The target is a DUF4242 domain-containing protein from Pseudomonadota: MNNYIVTHTFKSKEAKEAFAKAGEGISEEEQIQSMTGENAACQMSWETPGDSLTMFCYWKAKSPDDVNTMLADYNEFFEPHQFELTNEPIKFTA

The starting binder is a nanobody, numbered sequentially along its chain: QVQLVESGGGLVQVGGSLRLSCVVSGSNFDLRPVGWYRQAPGKRREMVADINNRGDANYAGSVKGRFTISRDNAKKTSYLQMNNVKPEDTGVYYCRLLTMLNYWGQGTQVTVSS

The site is mostly helical. One part is a greasy patch formed by the target's F19, A22, M35, Y74 and F77, where the nanobody's CDR3 sets down M100 and L101. Around it lie the target's acidic E30, D73 and E76, and CDR1 sits beside D73. Every structure and every effect on binding here is computed, not measured. Each mutant is built on, and compared with, the best design so far, called the template.

Q: What happens with P33R in CDR1 and Y103R in CDR3?

A: The pair is predicted to be beneficial, and both changes enter the template. The binder's Y103 only grazes the target's A22 and F77, whereas R103 forms a salt bridge with the target's E76. The binder's R33 brushes the target's Q33, where proline had no steady contact. The new charge pair is the likelier source of the gain, though neither change is tested alone.

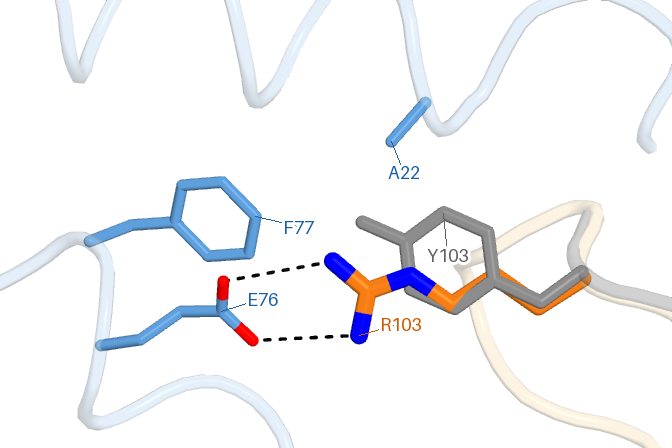
Y103R near the target's A22, E76 and F77, with the old side chain gray, the new one orange and target residues blue. Each close-up shows one of several predicted models, with close polar atoms joined by dashes; the text counts only contacts that most of the models share.

Q: How does the template respond to T99S and R103Y, both in CDR3?

A: This mutant is computed to be unfavorable. The binder's S99 still rests against the target's Y74 and adds a hydrogen bond to it. Y103, however, trades the salt bridge to the target's E76 for a hydrogen bond to the backbone of D73. The new bonds apparently do not repay the lost charge pair.

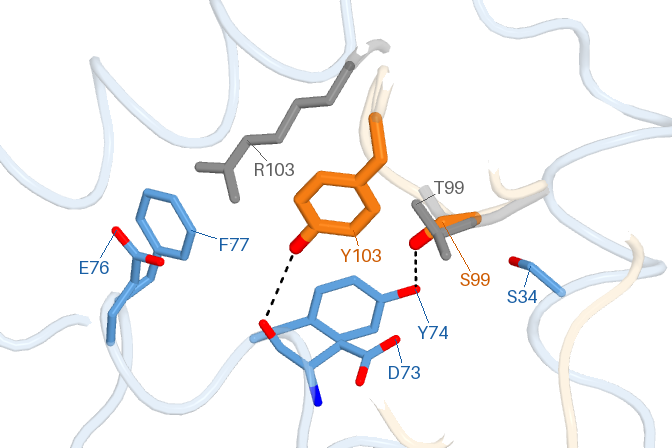
T99S and R103Y with the target's D73, Y74 and E76.

Q: What about M100L and L101V, at the greasy patch?

A: Together they are predicted to diminish binding. The binder's L100 keeps methionine's contacts with the target's Q31, M35 and Y74, and also meets F19. V101 picks up the target's A22 but no longer reaches F77. Valine may be too short for the patch, although the leucine could share the blame.

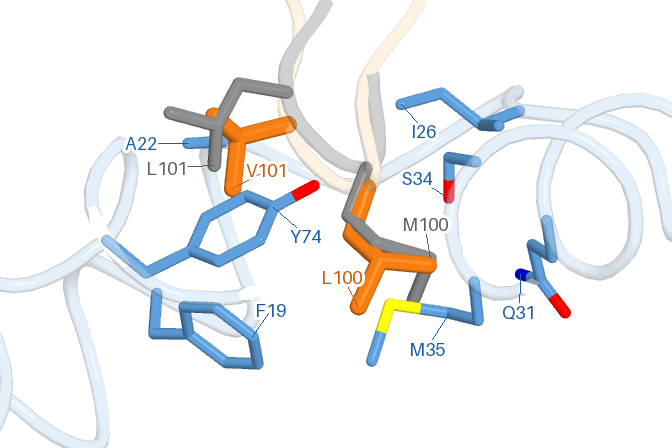
M100L and L101V among the target's F19, A22, M35 and Y74.

Q: And S27R in CDR1 with R54K in CDR2?

A: These are predicted to be neutral, so the template stays. The binder's R27 leans on the target's A72, where serine only skimmed D73, and K54 gives up a faint contact with the target's E38. Nearby, the binder's L31 slips off the target's T69 and M70. Gains and losses seem to cancel.

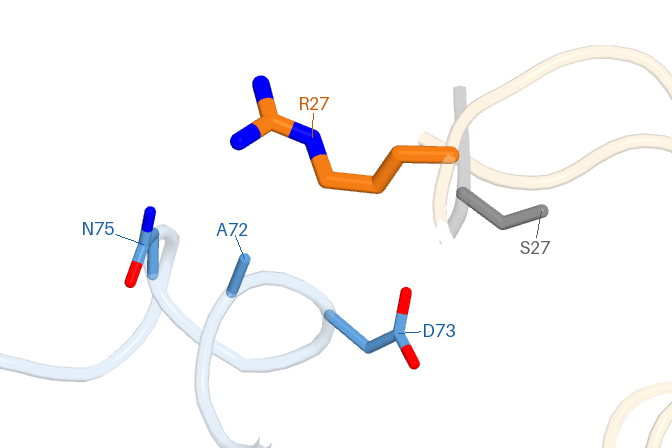
S27R beside the target's A72, D73 and N75.

Q: What do M100I and N102I do to CDR3?

A: They are predicted to be strongly deleterious, leaving no reliable binding mode. In the template, the binder's M100 lies against the target's Q31, M35 and Y74, while N102 hydrogen bonds to the backbone of the target's A22 and E24. Isoleucine has no side-chain group for such bonds, and its branch near the backbone may fit poorly where flexible methionine sat.

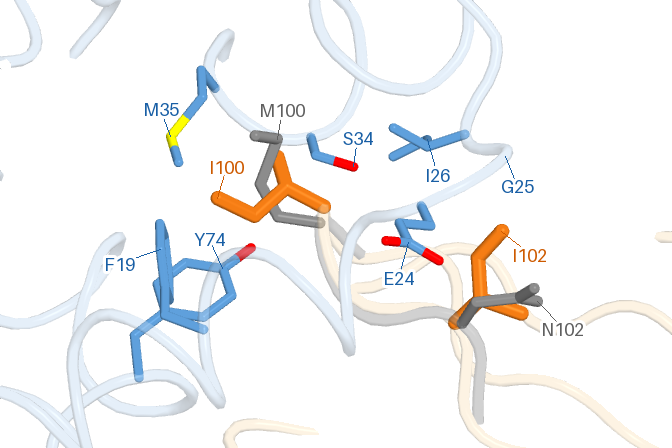
M100I and N102I with the target's E24, I26, M35 and Y74.

Q: How do L98S and T99N fare, earlier in the same loop?

A: Binding is predicted to diminish sharply, and the nanobody cannot be placed with confidence. The binder's L98 ordinarily rests on the target's E30, and T99 on the target's Y74. Both replacements are more polar, and they probably remove nonpolar surface that helps seat the loop.

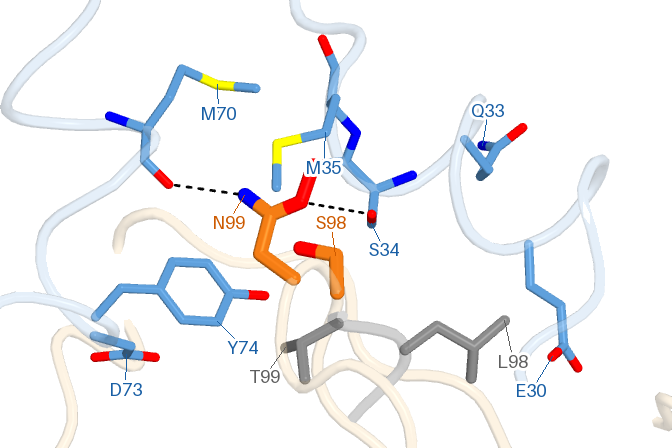
L98S and T99N near the target's E30, S34 and Y74.

Q: What comes of R33P together with L101F?

A: The combination is computed to be highly unfavorable, with no convincing complex. The binder's R33 has only a glancing contact, and the starting design docks with proline there. Suspicion therefore falls on F101, whose rigid ring may not fit where leucine nestles among the target's F19, Y74 and F77.

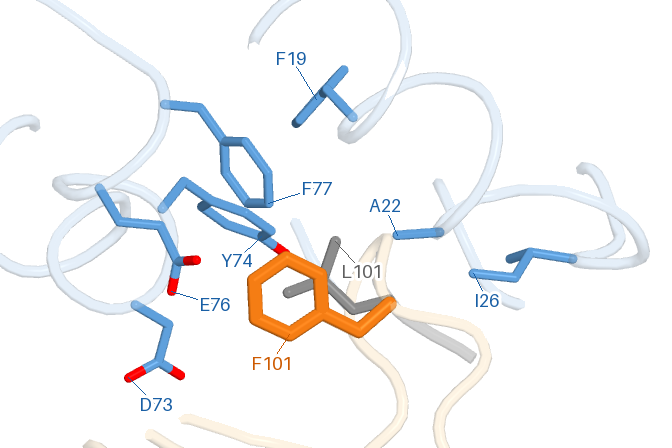
L101F among the target's F19, A22, Y74 and F77.

Q: What if R54D in CDR2 accompanies R103Y?

A: The result is predicted to be deleterious. The binder's D54 makes no lasting contact, where arginine just reached the target's E38. Y103 lies on the target's A22 instead of pairing with E76. That lost salt bridge is the most visible cost, though extra negative charge may also suit this acidic surface poorly.

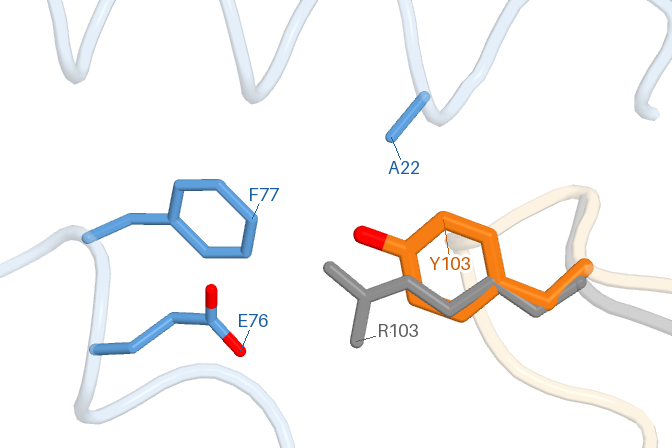
R103Y with the target's A22, E76 and F77.

Q: And if R103Y comes with V34I in CDR1?

A: This mutant, too, is computed to be unfavorable. Neither valine nor isoleucine at the binder's position 34 holds a contact with the target, while Y103 gives up the target's E76 and merely grazes D73. With its partner change out of contact, this is the clearest hint that the arginine matters.

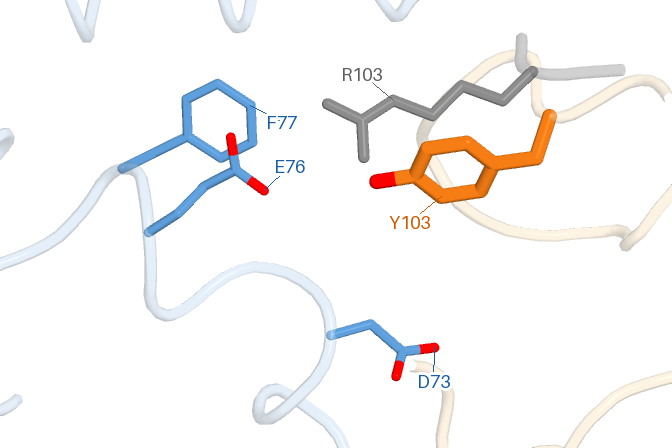
R103Y beside the target's D73, E76 and F77.

Q: What is the effect of R32E in CDR1 with R103K?

A: It is predicted to be severely deleterious, and no dependable pose emerges. The binder's R32 forms a salt bridge with the target's D73 and hydrogen bonds to the backbone of S34 and M70. Glutamate would set one negative charge against another. Since K103 keeps its positive charge, repulsion at position 32 is the more plausible cause.

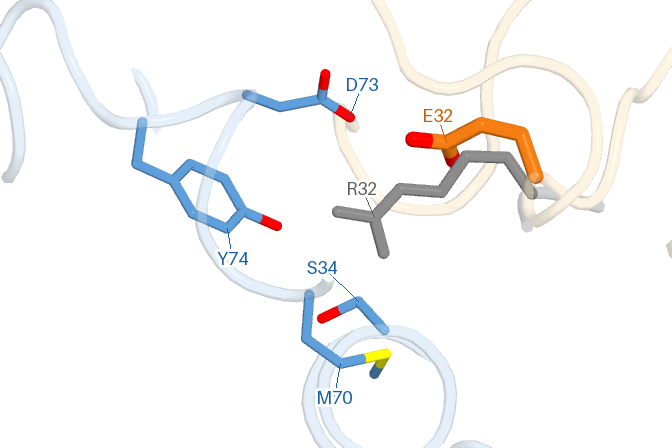
R32E, laid onto the template's pose, with the target's S34, M70 and D73.

Q: Where do M100Q and R103Y leave the design?

A: They are predicted to diminish binding greatly, and the docking becomes uncertain. Glutamine is about as long as the binder's M100, but would put a polar amide against the target's M35 and Y74. Other mutants carrying R103Y lose the bridge to the target's E76 yet still dock, which suggests that position 100 needs to be hydrophobic.

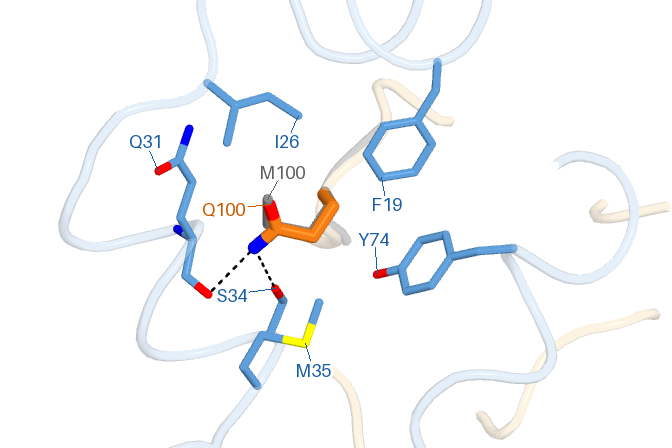
M100Q among the target's F19, Q31, M35 and Y74.

Q: How about R32F with L101I?

A: This pair is predicted to boost binding and becomes the template. The binder's I101 keeps leucine's contacts with the target's F19, Y74 and F77 and extends to A22 and G23, suggesting a closer fit. F32 lies against the target's S34 and D73, so the old salt bridge there is evidently dispensable. Meanwhile, the binder's R33 takes over from its R96 as the salt-bridge partner of the target's E30. The credit cannot be divided between the changes.

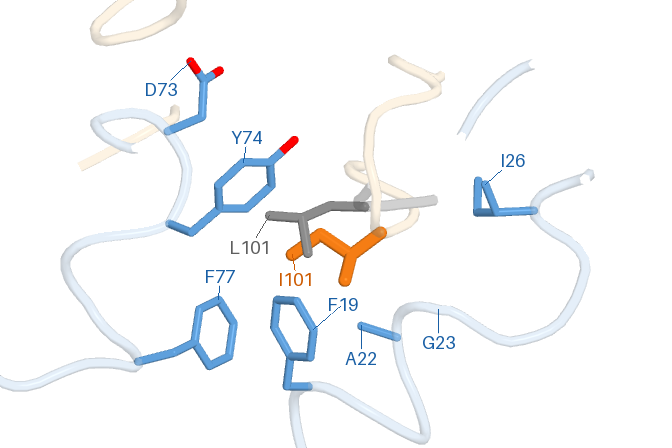
L101I with the target's F19, A22, G23, Y74 and F77.

Q: What follows from S27L and F32G, both in CDR1?

A: The mutant is computed to be favorable, and both changes are carried forward. The binder's L27 hydrogen bonds to the target's D73 through its backbone, replacing serine's bond. G32 has no steady contact, but the binder's L31 and T99 now settle on the target's S34, and its N28 on the target's M70. Removing the ring may let these neighbors move in, although the contacts alone do not clearly explain the gain.

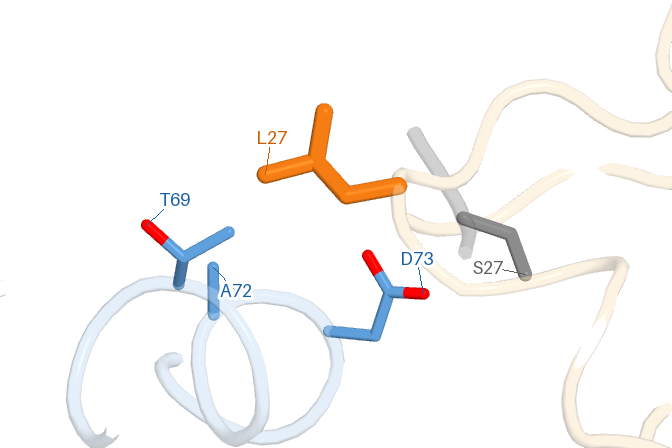
S27L near the target's T69, A72 and D73.

Q: What does the new template make of N28F and L98T?

A: They are predicted to be strongly deleterious. The binder's F28 lies on the target's T69 and M70 but cannot make asparagine's hydrogen bond to the M70 backbone. The shorter T98 keeps the target's I26 and loses E30. The binder's N102 also loses its side-chain bonds to the backbone of the target's A22 and E24, so both loops appear to be disturbed.

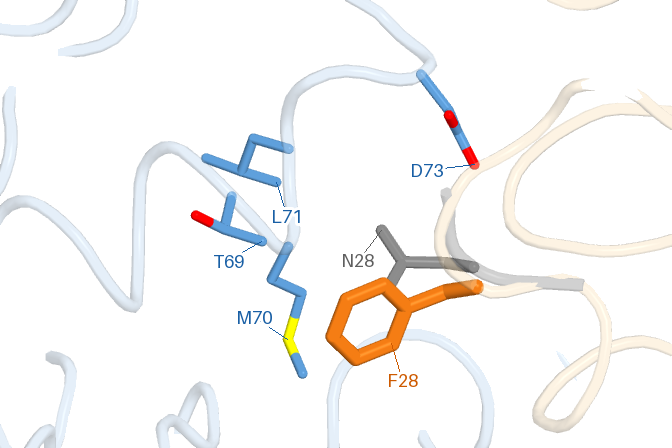
N28F beside the target's T69, M70 and D73.

Q: What happens with L31N in CDR1 and N102Q in CDR3?

A: This combination is computed to be very unfavorable. The binder's N31 stays on the target's S34 but leaves M70, and its N28 also lets go of that methionine, finding other partners. Q102 retains only the backbone-to-backbone bond with the target's A22, losing the side-chain bonds and the contact with I26. Glutamine's extra carbon probably carries the amide out of position.

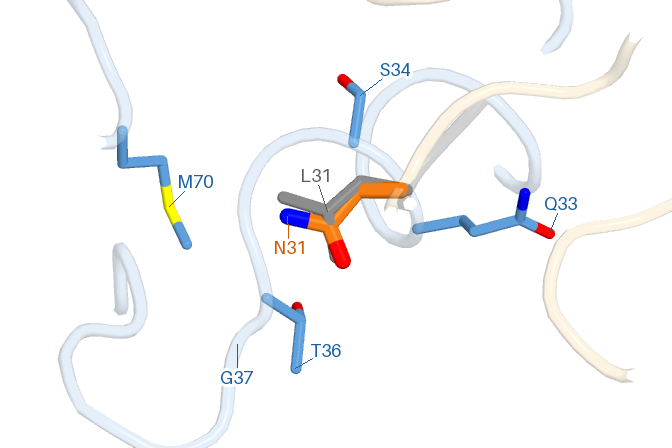
L31N with the target's Q33, S34 and M70.

Q: And G26T in CDR1 with N102K?

A: The pair is predicted to diminish binding. The binder's T26 gains a hydrogen bond to the target's D73, and so does the N28 side chain, but the backbone bonds from the binder's L27 and N28 to that aspartate disappear. K102 keeps most of asparagine's contacts, apart from the side-chain bond to the target's A22 backbone. Either loss could account for the decline.

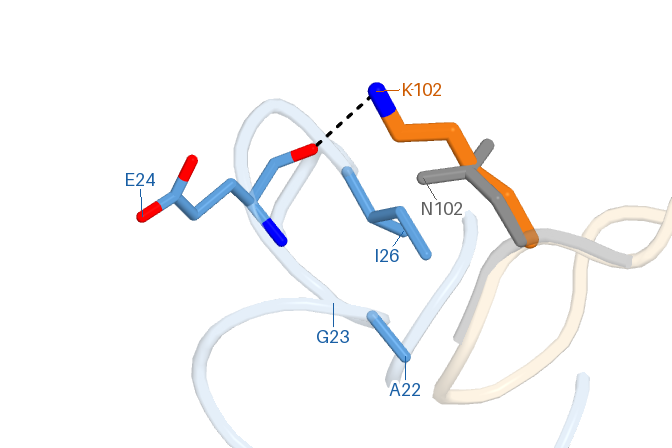
N102K near the target's A22, E24 and I26.

The best design is the template carrying S27L, R32G, P33R, L101I and Y103R. It has a confidently modelled interface and is predicted to bind far better than the start: QVQLVESGGGLVQVGGSLRLSCVVSGLNFDLGRVGWYRQAPGKRREMVADINNRGDANYAGSVKGRFTISRDNAKKTSYLQMNNVKPEDTGVYYCRLLTMINRWGQGTQVTVSS

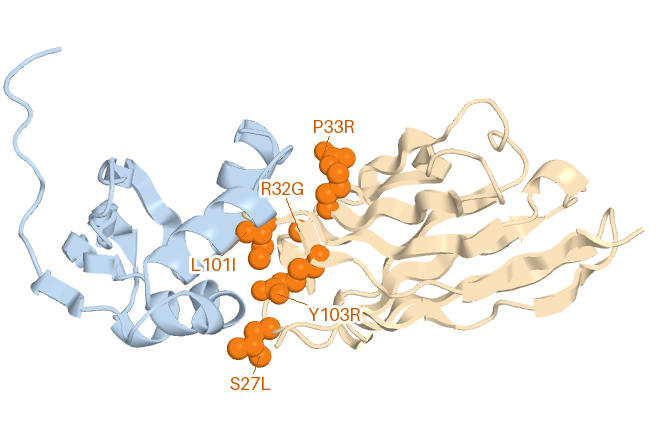
The whole final complex, with the target pale blue, the binder pale orange and side chains that differ from the start as orange spheres.

So what does this target want? Because the changes come in pairs, the lessons for single positions are inferences. The predictions favor a hydrophobic CDR3 core: methionine at the binder's position 100 against the target's M35 and Y74, and isoleucine at 101 spanning the target's F19, A22 and F77. The binder's L98 and T99 support that core, and asparagine at 102 suits the backbone of the target's A22 and E24.

Around the core, the predictions favor arginines at the binder's 103 and 33, facing the target's E76 and E30. In CDR1 they favor N28 and L31 against the target's M70, and backbone bonds from positions 27 and 28 to the target's D73, while position 32 needs no side chain at all. They disfavor an acid at the binder's 32, more polar residues at 31, 98 or 100, valine or a bulky ring at 101, replacing the asparagines at 28 and 102, and giving up the positive charge at 103.